Substitutions in an antibody against a HicB antitoxin

The target was a type II toxin-antitoxin system HicB family antitoxin from Peptostreptococcus.

Target sequence: MLNTPYAIAIKEVEGKYHVHIPDFDIATQVDDVDQAIKMGKHMTQIMMAHYREEGKNLPEPFSTDIKVGDYDAVFSI

Starting Fv, with heavy (HC) and light (LC) chains each numbered sequentially: VH: DVQLQESGPSLVKPSQTLSLTCSVTGDSISSDFWSWIRKFPGNRLEYMGYVLNSEDIYYNPSLKSRISITRDTSKNQYYLDLNSVTTEDTATYYCANLLGIYWGQGTLVTVSA VL: DIVLTQSPATLSVTPGNSVSLSCRASQSVSSYLHWYQQKSHESPRLLIKYATTLVSGIPSRFSGSGSGTDFTLSINSVETEDFGMYFCQQLFSPPMTFGGGTKLEIK

Modelled complex:
Amino acid sequence: MLNTPYAIAIKEVEGKYHVHIPDFDIATQVDDVDQAIKMGKHMTQIMMAHYREEGKNLPEPFSTDIKVGDYDAVFSI
Amino acid sequence: DVQLQESGPSLVKPSQTLSLTCSVTGDSISSDFWSWIRKFPGNRLEYMGYVLNSEDIYYNPSLKSRISITRDTSKNQYYLDLNSVTTEDTATYYCANLLGIYWGQGTLVTVSA
Amino acid sequence: DIVLTQSPATLSVTPGNSVSLSCRASQSVSSYLHWYQQKSHESPRLLIKYATTLVSGIPSRFSGSGSGTDFTLSINSVETEDFGMYFCQQLFSPPMTFGGGTKLEIK
Repeated sequence: MLNTPYAIAIKEVEGKYHVHIPDFDIATQVDDVDQAIKMGKHMTQIMMAHYREEGKNLPEPFSTDIKVGDYDAVFSI
Repeated sequence: DVQLQESGPSLVKPSQTLSLTCSVTGDSISSDFWSWIRKFPGNRLEYMGYVLNSEDIYYNPSLKSRISITRDTSKNQYYLDLNSVTTEDTATYYCANLLGIYWGQGTLVTVSA
Repeated sequence: DIVLTQSPATLSVTPGNSVSLSCRASQSVSSYLHWYQQKSHESPRLLIKYATTLVSGIPSRFSGSGSGTDFTLSINSVETEDFGMYFCQQLFSPPMTFGGGTKLEIK
């Protein structure tokens, strides 16, 4: 159940790292790539915990089909 | 109702490993992220880390080389091991779920020669 | 790390009066900010989640406001059981951090 992969997509623009987690509609930016990876994992886990607390089913991971060419890195947890 | 209870020693000597257990009732430990948080003298709180499973673990970088958080689903318990303690690790230790909805009572651990 | 600065450090109030407690983040935490109450010899108790959402079972005299960097916990008509420590916590950026607390005490 909590083993479902959700896409975390990162793109560097002018020294900022944009972090997008489309399955949870999250977008943010940070100043370095290590923090971007950490933020992506963290916010995904916060949202997973939030859905559980609300008694909601986790969304299906539709965004695993994200075009990699639009981003510098795409990974999942 | 979900209830958490910390257990373990109240006194640990410097350089030893501090080991605590959180017992969870009212929910399966596999259903949430479970954390350790500590409160130092002077009311400073520190988020130590959390665990869901062996691949979903977070440790505060300030503790990374010393901390281990593990679980035993058959006992519905999760654990804190903090290695090489010093007097600066004296604090009240709490177990809690990730979102901070459920907390244990807390257990004071004193590190003293 | 994101630093949360709570002010004032101590707030003395006569029961029946209203108060506001401040939490300021060193960088934006969006709305990912929780408020806790902790009375002597007790564990923290979640009051407000996500800056503004009152937790079920918490009295309606508590409310939260703000987003980004500036957050306020308001207690309308303080009661004697409200005295104790109040902490904010950000859940936006790891490591998750807490503010230094505000002590609410009887005047």

All structures were predicted by computer, and all outcomes were calculated from their interfaces rather than measured.

The first step made LC Y32N, Y50F and P94W, and ranked far lower than its parent, the starting design. LC Y32 had rested on target M43, LC Y50 had hydrogen-bonded to target H50, and LC P94 had nestled against target K38, M39 and H42, its backbone bonding to Q35. Tryptophan may have crowded that site, but the variant could not be placed reliably, leaving the cause uncertain.

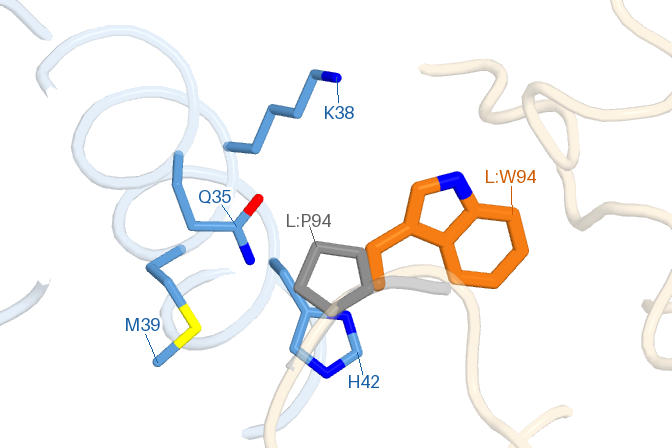
LC P94W overlaid on the parent's pose near target Q35, K38, M39 and H42, with the old side chain gray, the new one orange and target residues blue. Only one of the repeated predictions is pictured each time, with dashes for its possible hydrogen bonds; the text goes by what most predictions agree on, which may be fewer bonds.

Step two combined HC D32N with LC P94F and M96P, and was predicted to impair binding severely. In the parent, HC D32 lay against target R52 and LC M96 against target H42. Removing one proline and adding another could have reshaped LC CDR3, although no trustworthy pose emerged to show this.

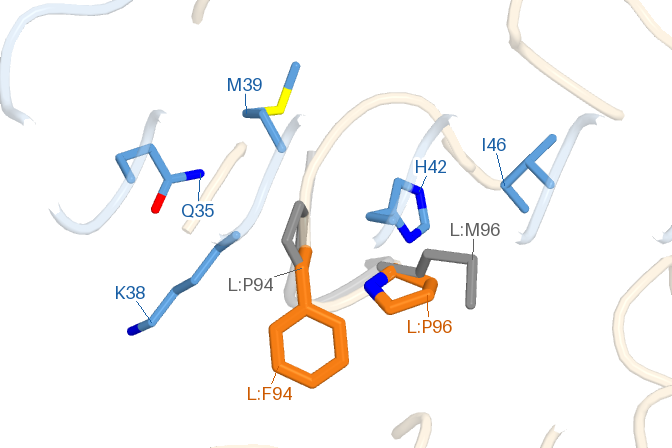
LC P94F and M96P overlaid on the parent's pose near target K38, M39 and H42.

Step three, HC F33Y and Y50L with LC Y50D, was inferior by the score. HC Y33 still met target Q45, but HC L50 lost the tyrosine's hydrogen bond to it. LC D50 gave up target H50 and brought a negative charge near target E54, probably causing repulsion. The antibody shifted, gaining contacts through HC CDR2 but drawing HC L99 off target I46 and A49.

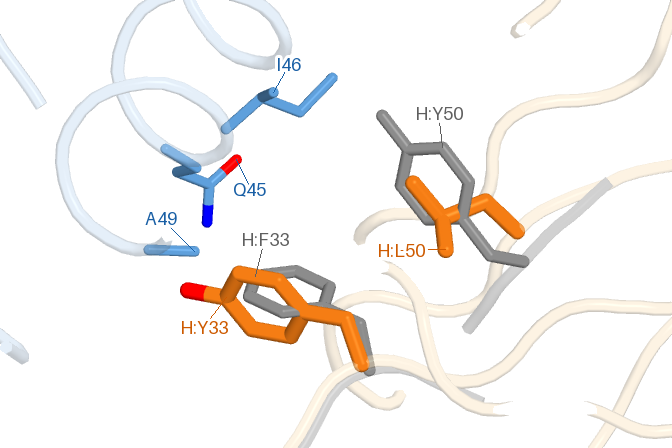
HC F33Y and Y50L near target Q45, I46 and A49, with the parent overlaid on the variant's pose.

Step four made HC D32N, F33Y and Y58E, ranked higher, and became the parent. HC Y33, in CDR1, reached target A49 as well as Q45, while HC N32 only grazed target R52 and E53, and HC E58 hardly reached Q45. LC S93 also settled against target M39. Wider aromatic coverage of the helix may have helped, but no substitution was tested alone.

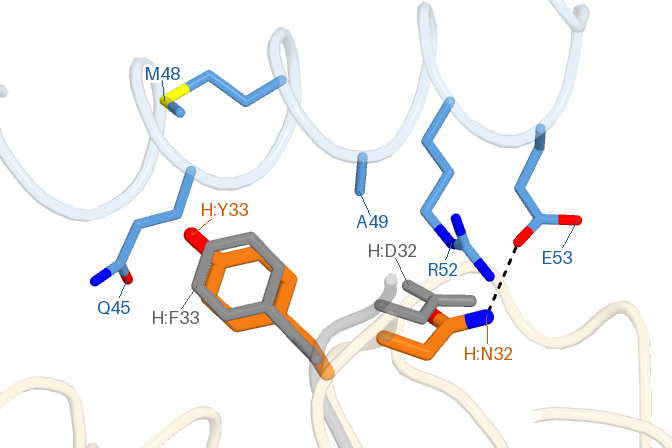
HC F33Y and D32N beside target Q45, A49, R52 and E53.

In step five, HC S31N and I101R left the ranking about level, so the parent stayed. The backbone hydrogen bond from HC position 31 to target R52 faded to a glancing contact. HC I101 had leaned on target E53, and arginine, despite its complementary charge, formed no salt bridge there.

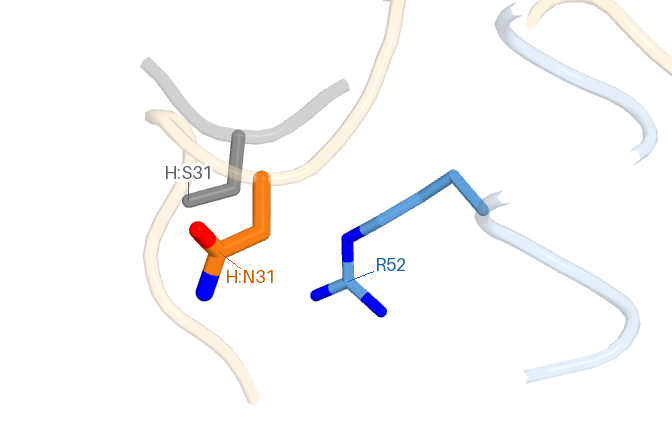
HC S31N beside target R52.

Step six paired HC S31N with D56N, scored much like the parent, and was set aside. This time HC N31 kept the bond to target R52, plausible because a backbone bond needs no particular side chain. HC N56, like the aspartate before it, only skimmed target Q45.

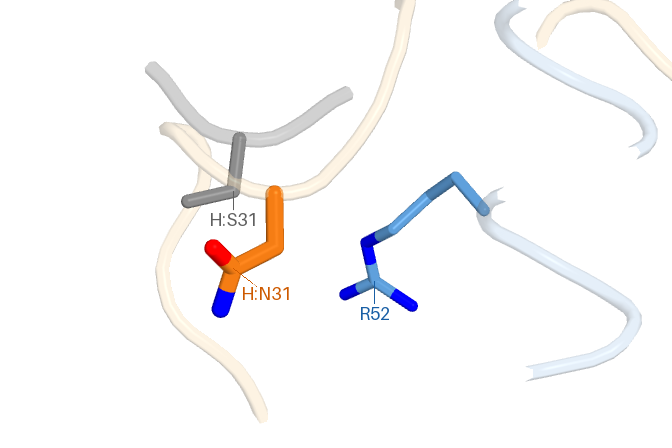
HC S31N with target R52.

Step seven, LC Y32V and F92N, was expected to be a much weaker binder. LC Y32 had covered target M43 and M47, and LC F92 had covered target T28, M39 and M43. Valine made no lasting contact and asparagine only faint ones, while hydrogen bonds to target H42 and Q35 disappeared elsewhere. Methionines pack well against aromatic rings, so the smaller residues probably left this hydrophobic patch poorly covered.

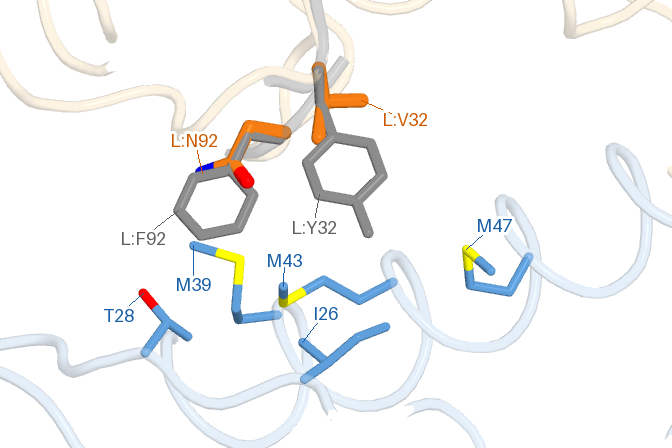
LC F92N and Y32V facing target T28, M39, M43 and M47.

Step eight introduced HC Y33W and LC S93D, which together were predicted to improve binding and were carried forward. HC W33 retained target Q45 and A49, reached M48, and added a hydrogen bond to Q45. Tryptophan's broad ring and NH donor seem suited to this partly polar surface. LC D93 stayed against target M39 and hydrogen-bonded to Q35, so either substitution could have contributed.

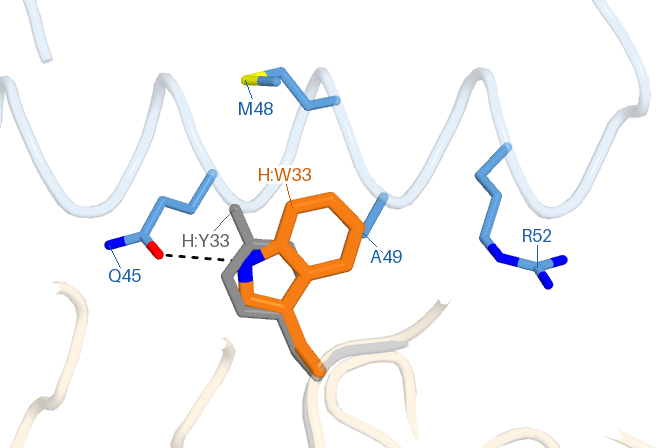
HC Y33W beside target Q45, M48, A49 and R52.

Step nine, HC D56M and LC F92R, made little difference by the score and was not kept. HC M56 turned a marginal contact into packing against target Q45 and I77. LC R92 held target M39 and hydrogen-bonded to T28 and the Q29 backbone, but left M43, while LC Y32 lost target M47. The new contacts may have merely offset the lost methionine packing.

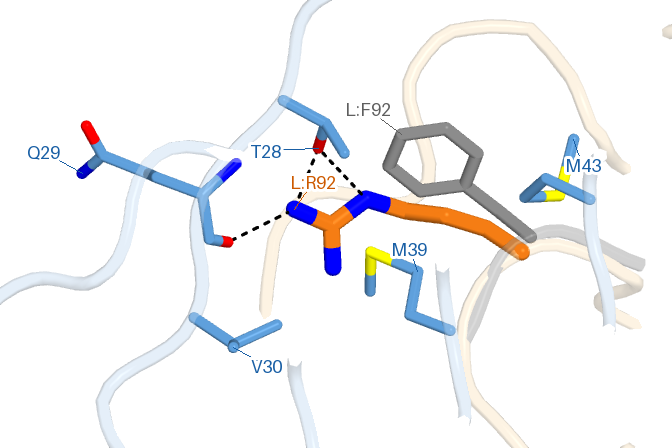
LC F92R near target T28, Q29, M39 and M43.

With HC S31W, HC D56T and LC L91W, step ten ranked far lower. HC S31 had bonded through its backbone to target R52, and HC D56 had been peripheral. LC L91 had sat against target I46 with a backbone bond to H42. Added bulk may not have fitted, but without a dependable pose that remained conjecture.

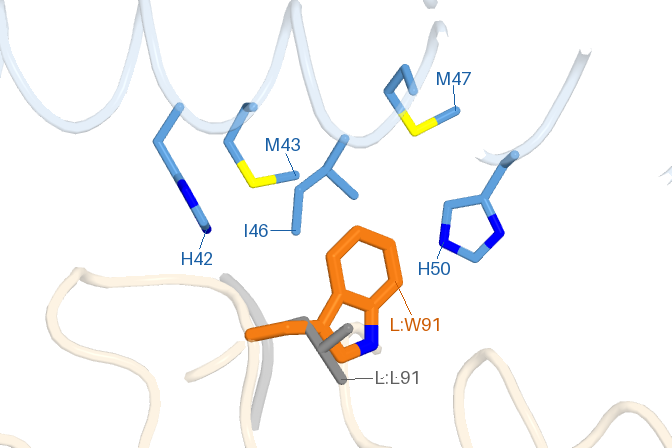
LC L91W among target H42, M43, I46, M47 and H50.

Step eleven made HC N32D and Y102I and roughly tied with the parent, which was retained. HC position 32 exchanged a hydrogen bond to target E53 for a salt bridge with target R52, apparently an even trade. HC I102 lost the tyrosine's faint contact with E53, and HC L99 also left that residue.

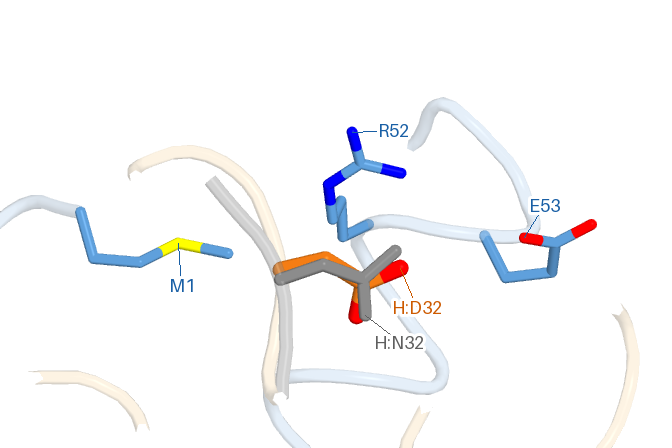
HC N32D near target M1, R52 and E53.

Step twelve, HC D56Y and LC K49T, was greatly inferior by the score. The salt bridge from framework residue LC K49 to target E54 vanished, and the antibody docked differently, with HC Y56 against target M47, H50 and Y51 and LC T49 bonded to target Q35. These new contacts probably reflected loss of the parent's orientation, which the salt bridge may have helped to hold.

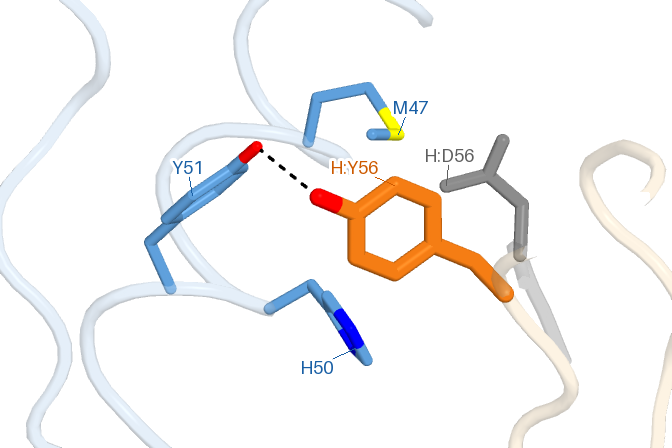
HC D56Y near target M47, H50 and Y51, with the parent overlaid on the variant's pose.

In step thirteen, HC I101N and LC P94G were predicted to impair binding. HC N101 still met target E53. LC G94 made a backbone bond to target K38 but lost proline's bond to Q35 and its packing against K38, M39 and H42, and HC Y50 let go of H42 too. Glycine, flexible and lacking a side chain, may have loosened this region.

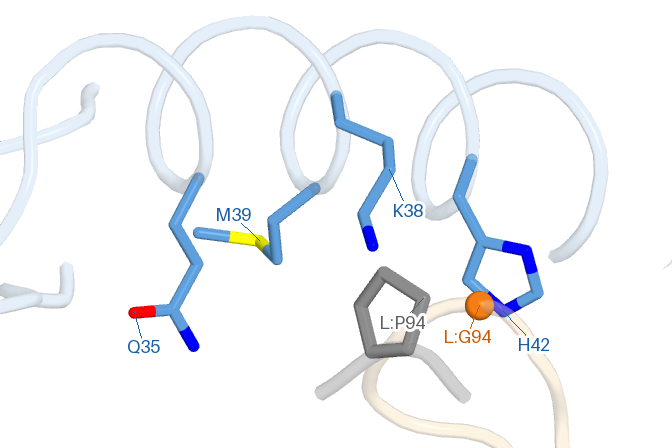
LC P94G beside target Q35, K38, M39 and H42.

Step fourteen, LC Y32W and P94A, ranked lower. LC W32 added target I26 and I46 to the tyrosine's contacts, but LC A94 retained only target H42, from which HC Y50 again separated. Every variant replacing LC P94 had fared worse, suggesting that its compact, rigid ring mattered, although each carried other substitutions.

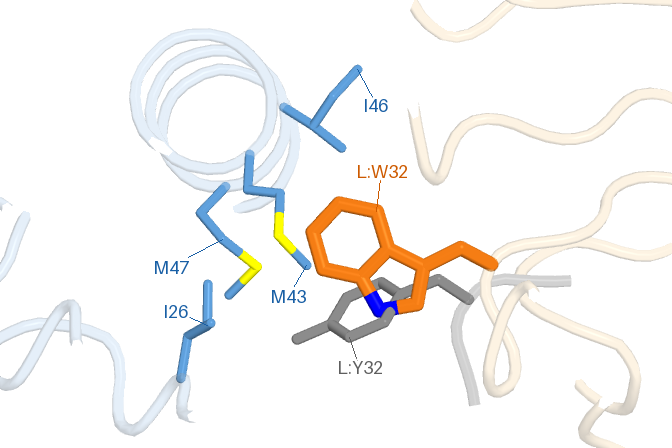
LC Y32W facing target I26, M43, I46 and M47.

Step fifteen made HC L52Y and LC D93H, was superior by the score, and became the parent. HC L52 had only brushed target Q45, whereas tyrosine lay against target L2. Nearby, HC N53 hydrogen-bonded to the backbone of target M1, and HC E55 and D56 also met M1. LC H93 kept target M39 but lost the bond to Q35. Engaging the target's N-terminus through HC CDR2 was a plausible, though unisolated, source of the gain.

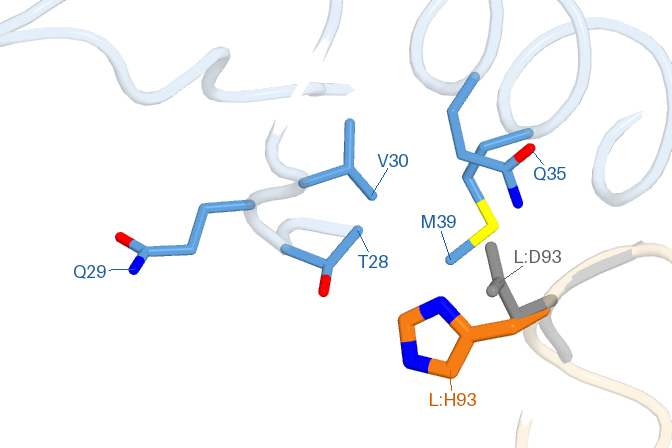
LC D93H near target T28, Q35 and M39.

Step sixteen, HC D27Q, Y50H and L99E, was expected to be a far weaker binder. HC Q27 lost a salt bridge with target R52, and HC H50 bonded to target Q45 where tyrosine had held H42. HC E99 gave up target I46 and A49 while remaining against H50 and E53, a likely unfavorable meeting of two acids. New hydrogen bonds from HC E58 and N97 evidently did not compensate.

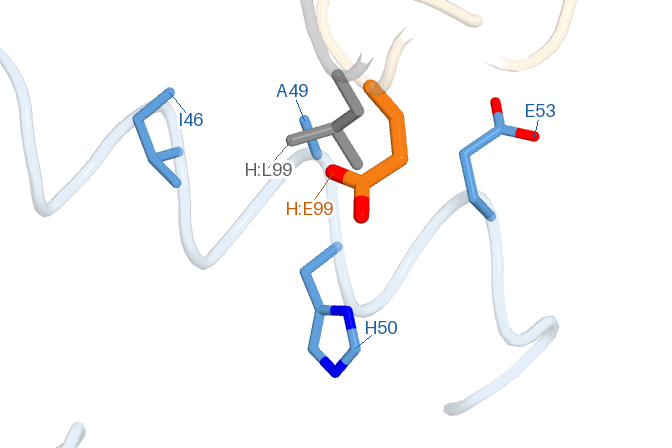
HC L99E beside target I46, A49, H50 and E53.

The best design came from step fifteen and ranked far higher than the start, from which it differed by HC D32N, F33W, L52Y and Y58E and LC S93H.

Final sequence: VH: DVQLQESGPSLVKPSQTLSLTCSVTGDSISSNWWSWIRKFPGNRLEYMGYVYNSEDIEYNPSLKSRISITRDTSKNQYYLDLNSVTTEDTATYYCANLLGIYWGQGTLVTVSA VL: DIVLTQSPATLSVTPGNSVSLSCRASQSVSSYLHWYQQKSHESPRLLIKYATTLVSGIPSRFSGSGSGTDFTLSINSVETEDFGMYFCQQLFHPPMTFGGGTKLEIK

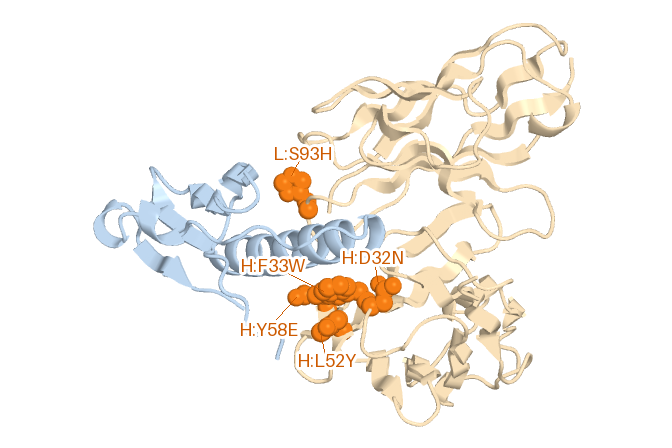
The final complex, with the target pale blue, the antibody pale orange and side chains differing from the start as orange spheres.

Overall, the predictions favored aromatic and aliphatic side chains across the target's helical surface: HC W33 on Q45, M48 and A49, LC Y32 and F92 on the M39, M43 and M47 patch, and HC L98, HC L99 and LC L91 around I46. They also favored proline at LC position 94, and HC Y50 and LC Y50 hydrogen-bonding to target H42 and H50, respectively. Around this core, the preferred design set HC Y52 against target L2 and paired opposite charges, HC D27 with target R52 and LC K49 with target E54.

HC position 32 tolerated asparagine or aspartate, and LC position 92 accepted arginine in one combination. Because substitutions came in groups, the cautions are inferences: the predictions favored keeping small residues off the methionine patch, acids away from target E53 and E54, and extra bulk out of LC positions 91 and 94.